# Designing a nanobody against a helix-turn-helix protein

The surface covered by this nanobody lay mainly on two helices of its target, a helix-turn-helix protein from Alphaproteobacteria. One helix was near the N-terminus and the other much later in the chain, and together they presented small nonpolar side chains bordered by polar and charged ones. The effects reported here, structures and outcomes alike, are plausible predictions from a computed model and have not been checked by experiment.

Target sequence: MTPDQVLSIREALDLTQAELASVMGYGKAVRVSELERGARKPSPAAERLLKAYAAGYRPDDWPKVVSKKGADNG

Starting nanobody sequence: EVQLVESGGGLVQAGGSLRLSCVASGIDISKRALAWYRQPPGNERDWVATIVRDFTFYADSVKGRFTVSRDNAKNTLYLQMNSLEPEDTATYYCWDTRRDIWGQGTLVTVSS

Structure prediction before any mutation:
Amino acid sequence: MTPDQVLSIREALDLTQAELASVMGYGKAVRVSELERGARKPSPAAERLLKAYAAGYRPDDWPKVVSKKGADNG
Amino acid sequence: EVQLVESGGGLVQAGGSLRLSCVASGIDISKRALAWYRQPPGNERDWVATIVRDFTFYADSVKGRFTVSRDNAKNTLYLQMNSLEPEDTATYYCWDTRRDIWGQGTLVTVSS
């Protein structure tokens, strides 16, 4: 999984780096920033979890932030 | 409002091919994560494939046989299914992962 793919998934999910870090089980948003810059590769487990989120899996702790921008752009 | 309308299902013999379509309205699919799911008779919906911008990924059971694509000008998502097997028999749905919106589904029956 490439840095651009990680970024594309996060943007499609409408999450901040901090929010994605939380549902990935990372302690800090910098872990997501590293993946998106290519400073670190996602582990096989992280890659599978990113794909699961992109496919629509939502854990109970998924952020409940209402995105006003998403409502108009679909 | 967002609508997703699936079409292209039908009866096909094993080894055959079909292309499913999902026409979207109310969203711009070029920047959305859209997924194909299928529900075999009497079973739960199973994930088939997802497209995020230019990135596509597939369930292991369909890898190499199914291809997702989209036509951004027509706001339409496609699922090309090749080398169909009887276990591919299901109702196929497209799904907008962000809005939790499902289409009505299109039935694919693969006979031996």

Residues are numbered sequentially along each chain, without an antibody numbering scheme, and belong to the nanobody unless assigned to the target.

In the starting model, the CDR2 loop set Val52 against target Ser8 and Ile9, Phe55 against target Gln5, and Phe57 against target Lys51, while Arg53 formed a salt bridge with target Glu11. In CDR3, Thr97 made a backbone hydrogen bond with target Arg58, and Arg98 paired with target Asp14. Framework residues Tyr37 and Trp47 met target Ala55. Each round introduced substitutions into the parent sequence, the best design up to that point, and was compared with it.

Round 1. The variant G26T+F55Q+T97E+R99F was predicted to bind worse. The model could not place it reliably, so its new contacts were unknown. Gln55 removed the aromatic ring that had rested on target Gln5, and Glu97 brought a charge to the center of the interface. Either could have been costly, whereas Gly26 and Arg99 had only grazed the target's last residue, Gly74.

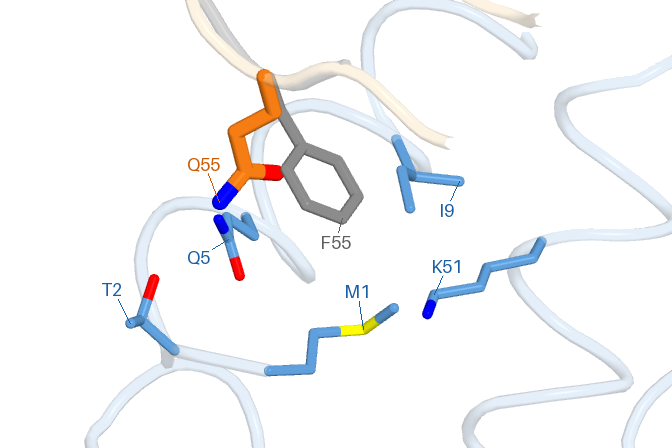
F55Q overlaid on the parent's pose near target Gln5, Ile9 and Lys51, with the old side chain gray, the new one orange and target residues blue. Here and below, any dashes link polar atoms that lie close in one sampled model; the text counts only contacts that most of the models share.

Round 2. With G26E alone, predicted affinity was about the same. Gly26 in CDR1 had brushed target Gly74, and the glutamate found no lasting partner. A charge outside the interface probably had little to gain or lose, and the parent sequence was kept.

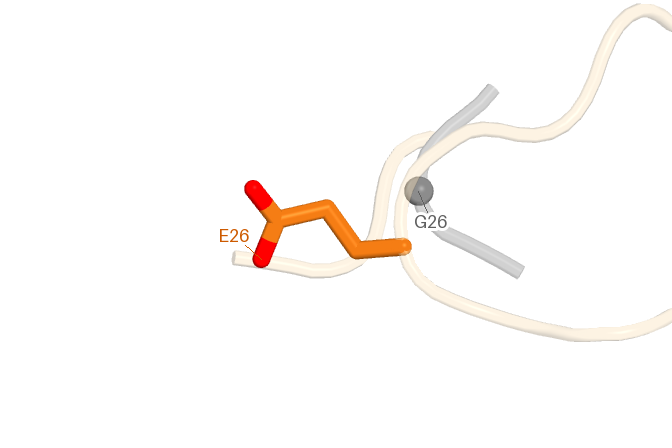
G26E, with no target residue close enough to be drawn.

Round 3. For R32L+F55Q+F57L+T97Q, predicted binding was weaker. No dependable complex emerged. Both CDR2 phenylalanines were replaced, removing the flat rings that had lain against target Gln5 and Lys51. Such rings cover the methylene groups of long polar side chains well, which may explain the decline, although the other two substitutions could also have contributed.

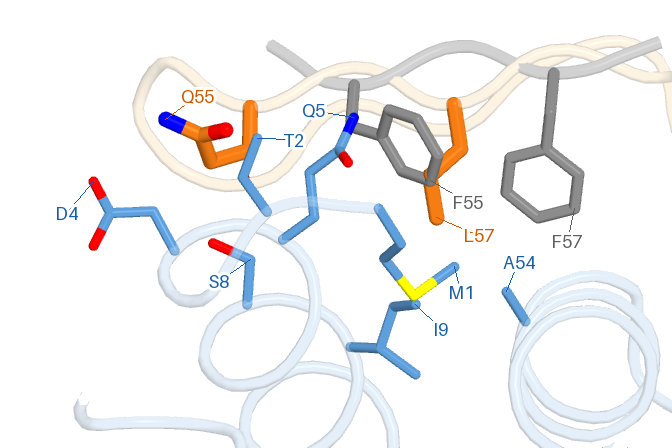
F55Q and F57L, with target Asp4, Gln5, Ser8, Ile9 and Ala54.

Round 4. A33Y+F55L+W95Y+R99V gave a lower predicted affinity. Its position on the target was uncertain. Ala33 had sat just within reach of target Ala12 and Ala54, where a tyrosine may have been too large. Leu55 and Tyr95 also offered less surface than the rings they replaced, which had covered target Gln5 and target Ala55 and Gly56, respectively.

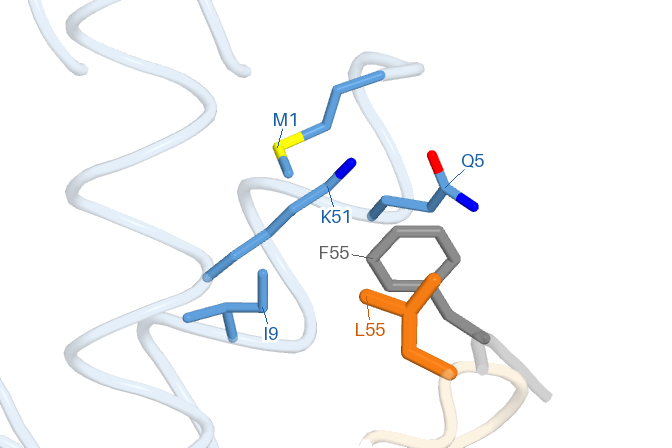
F55L, with target Met1, Gln5, Ile9 and Lys51.

Round 5. The combination V52P+T97Y+R98D was predicted to bind worse than the parent sequence. The model did not settle on a binding mode. Asp98 put a negative charge where arginine had paired with target Asp14, plausibly turning attraction into repulsion. Pro52 may also have distorted CDR2 beside target Ser8 and Ile9.

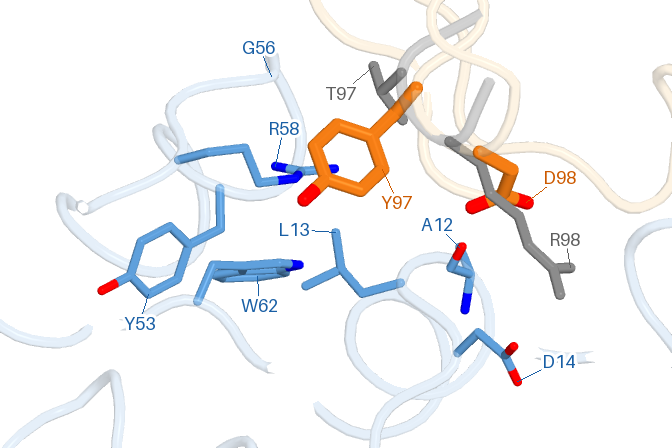
T97Y and R98D overlaid on the parent's pose, with target Ala12, Leu13, Asp14 and Arg58.

Round 6. Predicted binding weakened with D28T+F57Y+T97W. No trustworthy geometry was obtained. Asp28 had no regular partner, and Tyr57 added only a hydroxyl to the ring beside target Lys51. The biggest change in size was at position 97, where tryptophan may have crowded the approach to target Arg58.

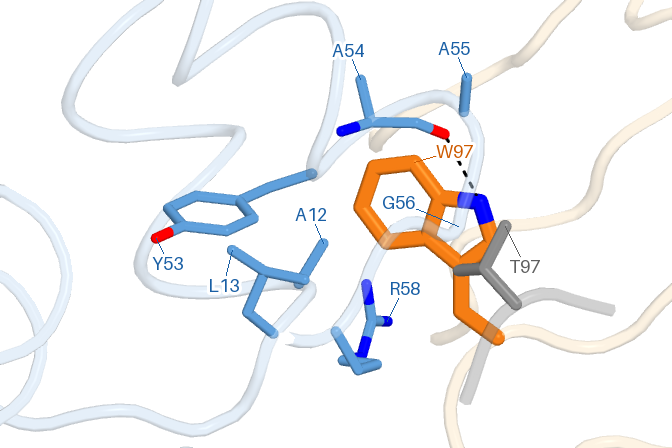
T97W, with target Ala12, Leu13, Ala54 and Arg58.

Round 7. D28H+R32Y+A33Q, all in CDR1, lowered the predicted affinity. The variant could not be docked with confidence, although the original residues had touched the target lightly at most. The old contacts therefore explained little. As in round 4, position 33 had been enlarged, and space beside target Ala12 may have been limited.

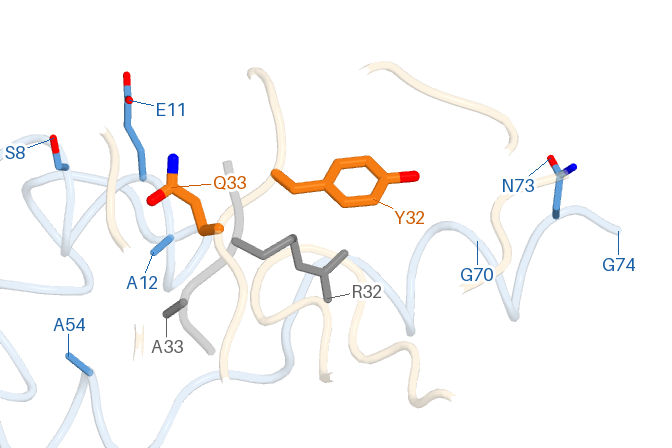
A33Q and R32Y, with target Ala12, Ala54 and Gly74.

Round 8. I29L+V52I+R53K+F57W left predicted binding essentially unchanged. Ile52 kept the valine's contacts with target Ser8 and Ile9 and also reached target Ala12 and Ala54. Lys53 preserved the salt bridge to target Glu11 and added a hydrogen bond to target Ser8, while Trp57 extended to target Ile9. Leu29 stayed clear of the interface. The extra contacts brought no evident net benefit, and none of these substitutions was adopted.

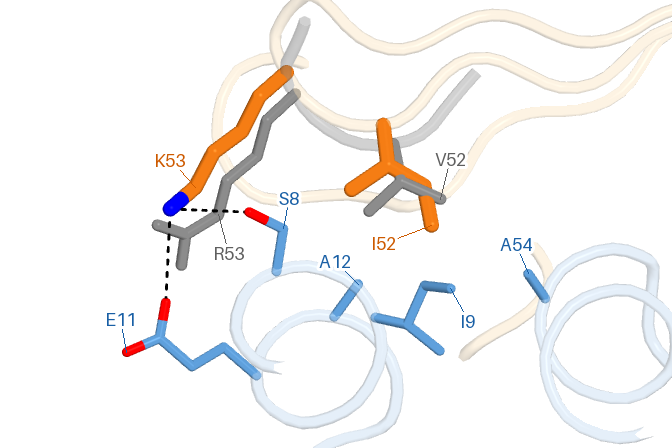
V52I and R53K, with target Ser8, Ile9, Glu11, Ala12 and Ala54.

Round 9. The variant R32H+R53G+F57V+R99K was predicted to bind worse. Its placement was unreliable. Glycine at position 53 could not form the salt bridge to target Glu11, and valine offered much less surface than Phe57 had presented to target Lys51. Both losses were plausible causes, since Arg32 and Arg99 had been marginal to the interface.

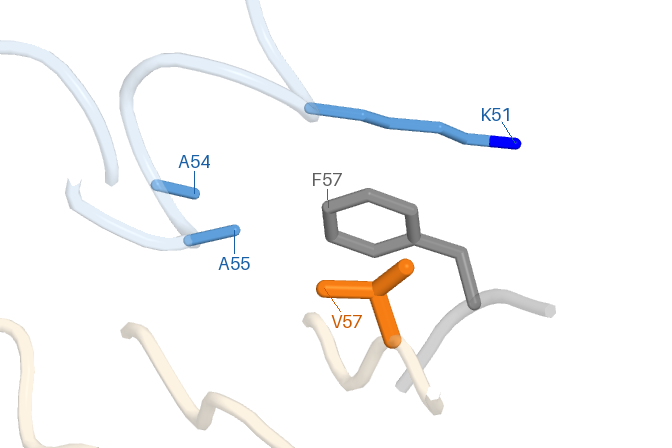
F57V, with target Lys51, Ala54 and Ala55.

Round 10. With V52I+R53K+T97M, predicted affinity was higher. Met97 gave up the backbone hydrogen bond to target Arg58 and lay against target Ala12 and Ala54, a small nonpolar patch suited to a flexible hydrophobic chain. Ile52 also reached target Ala12, and Lys53 leaned on target Ser8 while pairing with target Glu11. The nanobody shifted, and Thr50 gained a hydrogen bond to the backbone of target Ala54. Comparison with round 8 suggested a role for methionine, but that variant also differed at positions 29 and 57. All three substitutions entered the parent sequence.

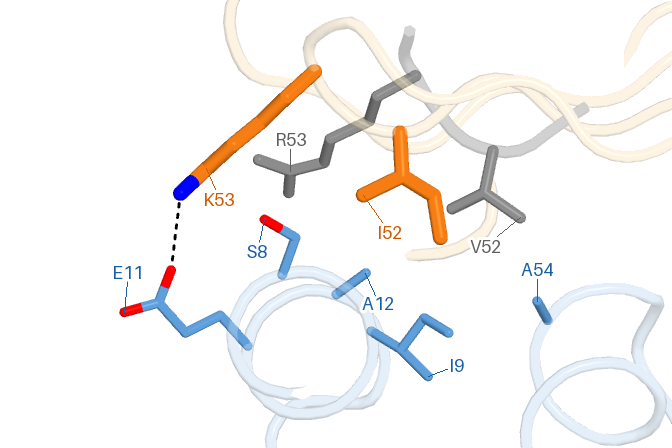
V52I and R53K, with target Ser8, Ile9, Glu11, Ala12 and Ala54.

Round 11. I52V+F55Y+D100T made predicted binding weaker. Val52 touched only target Ser8, losing target Ile9 and Ala12, and Tyr55 retained target Gln5 but not target Asp4 or Ser8. The salt bridge from Lys53 and the contact between Met97 and target Ala12 also disappeared, while Thr100 merely skimmed target Asp72. Two conservative CDR2 substitutions thus accompanied an apparent loosening along the first helix.

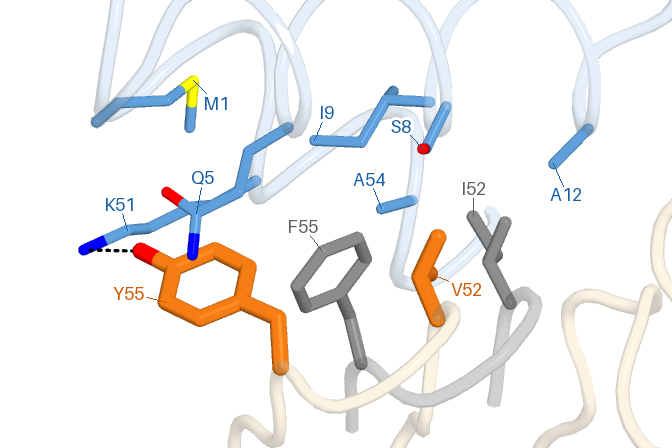
F55Y and I52V, with target Gln5, Ser8, Ile9 and Ala12.

Round 12. The single substitution F57Y was predicted to bind better. Phe57 had rested against target Ile9 and Lys51. Tyrosine kept the lysine contact and formed a hydrogen bond to target Gln5, so its hydroxyl probably suited this polar edge. Tyr57 was carried forward, and its benefit here suggested that the other substitutions had caused the decline in round 6, albeit in a different parent sequence.

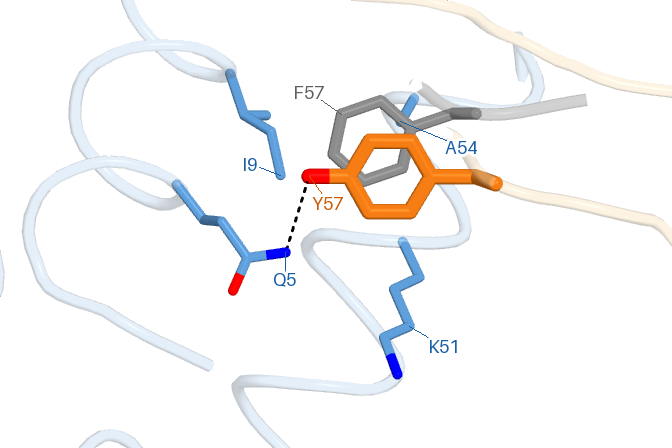
F57Y, with target Gln5, Ile9, Lys51 and Ala54.

Round 13. For I27R+R32P+I52M, predicted affinity was much lower. Met52 exchanged target Ser8 for target Ala54, Pro32 grazed target Ala12, and Arg27 found no partner. Tyr57 lost its hydrogen bond, Phe55 left target Asp4, and Met97 left target Ala12. A salt bridge gained between Arg98 and target Asp14 evidently did not compensate. The unbranched methionine may have fitted less well than isoleucine, or proline may have reshaped CDR1.

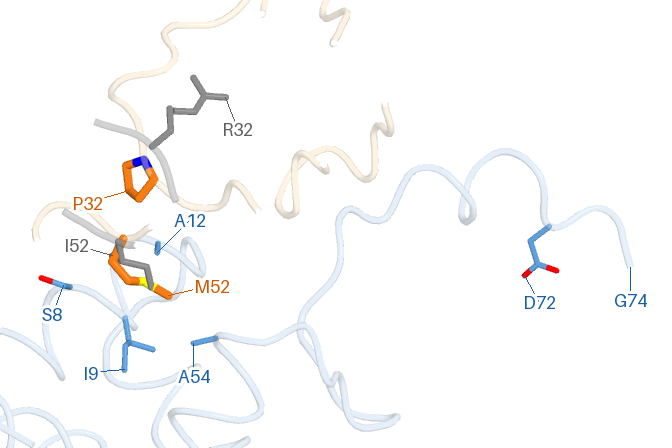
I52M and R32P, with target Ser8, Ile9, Ala12 and Ala54.

Round 14. Predicted binding was stronger with S30K+K31G+A33P+R99L. Of the new residues, only Pro33 touched the target, resting on its Ala12 as alanine had. The main change involved the unaltered Arg98, which gained contact with target Ala12 and a salt bridge to target Asp14. The substitutions may have acted indirectly by adjusting the loops, though none could be credited individually. All four joined the parent sequence.

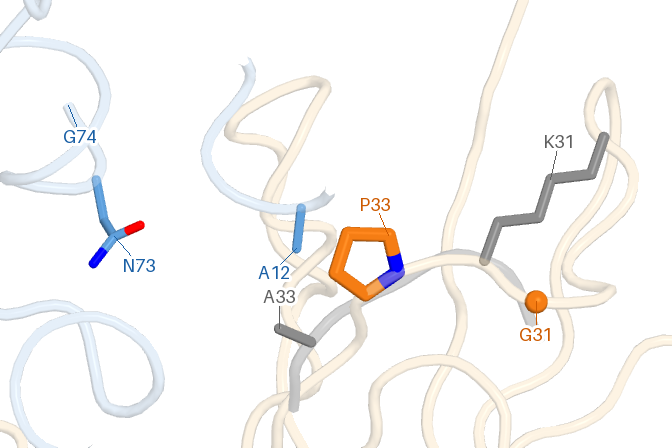
A33P and K31G, with target Ala12, Asn73 and Gly74.

Round 15. I29L+G31H+Y57W was predicted to bind worse. Leu29 and His31 remained off the target. In this parent sequence Tyr57 lay against target Ile9 and Lys51, without its earlier hydrogen bond. Trp57 kept both contacts and added target Gln5, but Lys53 withdrew from target Ser8. The larger ring may have displaced CDR2 slightly, although losing the flexible Gly31 could also have mattered.

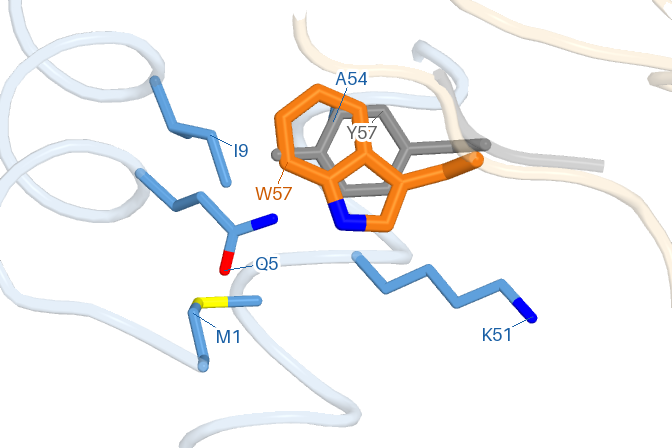
Y57W, with target Gln5, Ile9, Lys51 and Ala54.

Round 16. With P33I+T50N+I52T+R98Y, predicted affinity fell sharply. The model offered no reliable complex. All four original residues had engaged the target: Pro33 and Ile52 at its Ala12, Thr50 at its Ala54, and Arg98 at its Glu11 backbone and Asp14. Polar Thr52 probably suited the nonpolar patch poorly, and Tyr98 could not supply a positive charge.

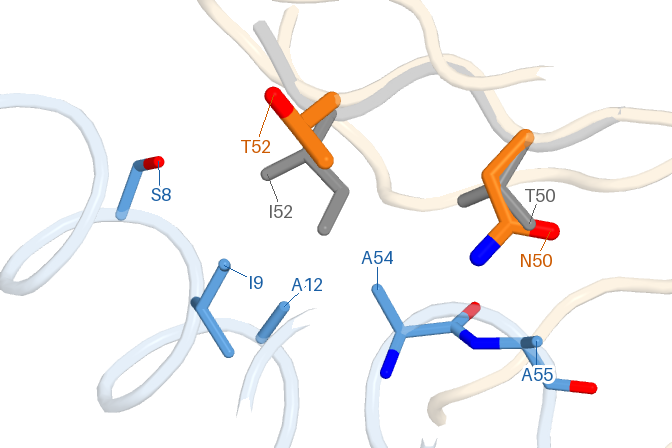
I52T and T50N overlaid on the parent's pose, with target Ser8, Ile9, Ala12 and Ala54.

Round 17. The variant I52L+K53R+R98D was predicted to bind far worse. Its orientation was left unresolved. As in round 5, an aspartate replaced the partner of target Asp14, making charge repulsion a likely contributor. Arg53 had paired with target Glu11 in the starting design and was less suspect, but leucine's different branching may have disturbed the fit at position 52.

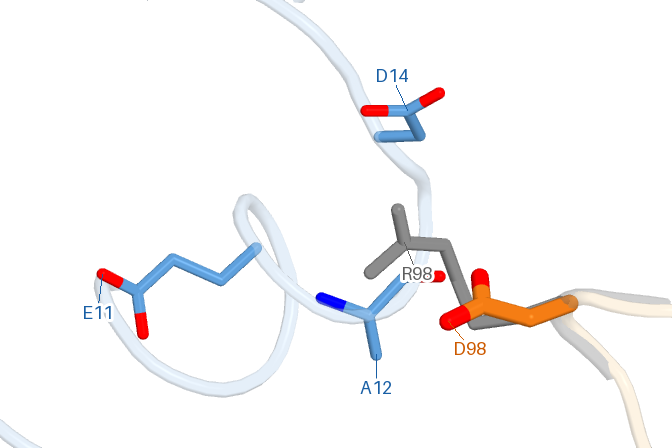
R98D overlaid on the parent's pose, with target Glu11, Ala12 and Asp14.

Round 18. K53N+M97E+D100F led to much weaker predicted binding. No convincing arrangement was found. Neutral Asn53 could not form a salt bridge with target Glu11, and Glu97 put a carboxylate where methionine had covered target Ala12 and Ala54. Burying a charge against alanines is generally costly. Asp100 had only brushed target Ser67.

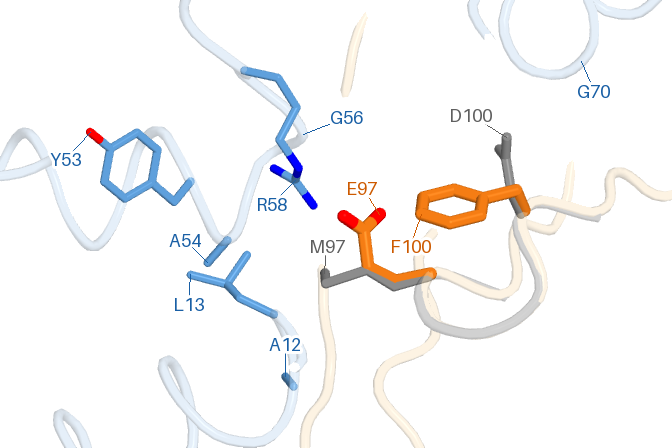
M97E and D100F overlaid on the parent's pose, with target Ala12, Leu13, Ala54 and Arg58.

Round 19. For I52F+Y57W+R98K, predicted affinity was far lower. The model again failed to define the complex. Phe52 and Trp57 enlarged two side chains that had both touched target Ile9, possibly overfilling the space. Lys98 kept the charge but lacked arginine's broad guanidinium group, and may not have reached both target Asp14 and the backbone of target Glu11.

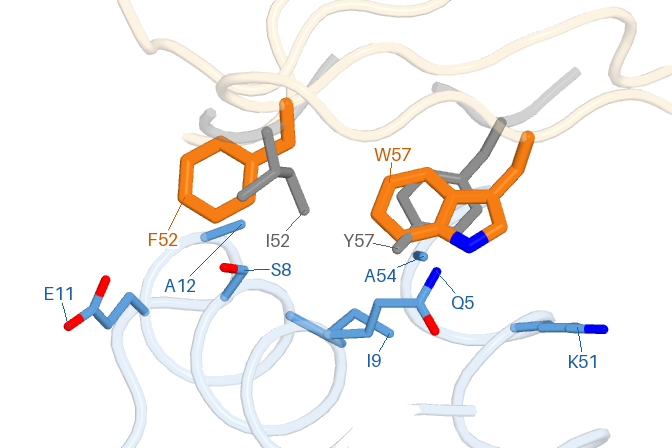
I52F and Y57W, with target Gln5, Ser8, Ile9, Ala12 and Lys51.

The best design was the product of round 14, carrying S30K+K31G+A33P+V52I+R53K+F57Y+T97M+R99L. It was predicted to bind far better than the starting nanobody, and its interface was modelled with confidence.

Final nanobody sequence: EVQLVESGGGLVQAGGSLRLSCVASGIDIKGRPLAWYRQPPGNERDWVATIIKDFTYYADSVKGRFTVSRDNAKNTLYLQMNSLEPEDTATYYCWDMRLDIWGQGTLVTVSS

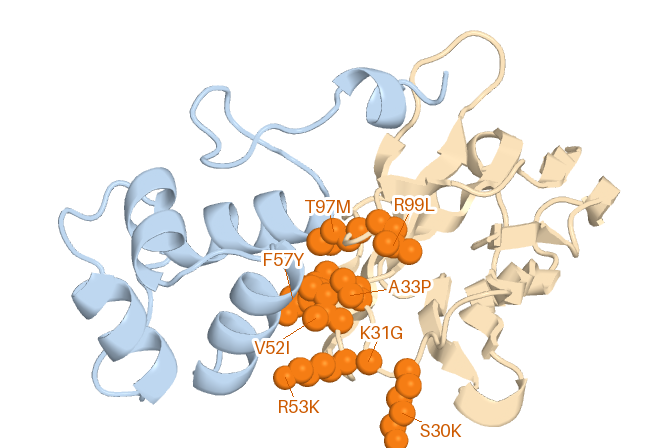
The whole final complex, with the target pale blue, the nanobody pale orange and the side chains that differ from the start as orange spheres.

For this target, the predictions favored moderately sized nonpolar side chains over its Ile9, Ala12 and Ala54, supplied by Ile52, Met97 and Pro33. They favored positive charges facing its acidic edge, with Lys53 at target Glu11 and Arg98 at target Asp14. Aromatic rings suited the other edge, with Phe55 against target Asp4, Gln5 and Ser8, and Tyr57 against target Ile9 and Lys51. Thr50 and Tyr37 hydrogen-bonded to the backbone of target Ala54 and Ala55, respectively, and Trp47 covered the latter.

The predictions disfavored variants with bulky residues at position 33, aromatic or acidic ones at 97, aliphatic ones at 57, or no positive charge at 53 or 98. They also disfavored every variant that replaced Phe55 or Ile52. Only F57Y was shown to help on its own, so the remaining preferences were inferred from combinations. Overall, the predictions favored a close fit over the small nonpolar patch, with complementary charges beside it, and extra bulk or extra contacts did not reliably help.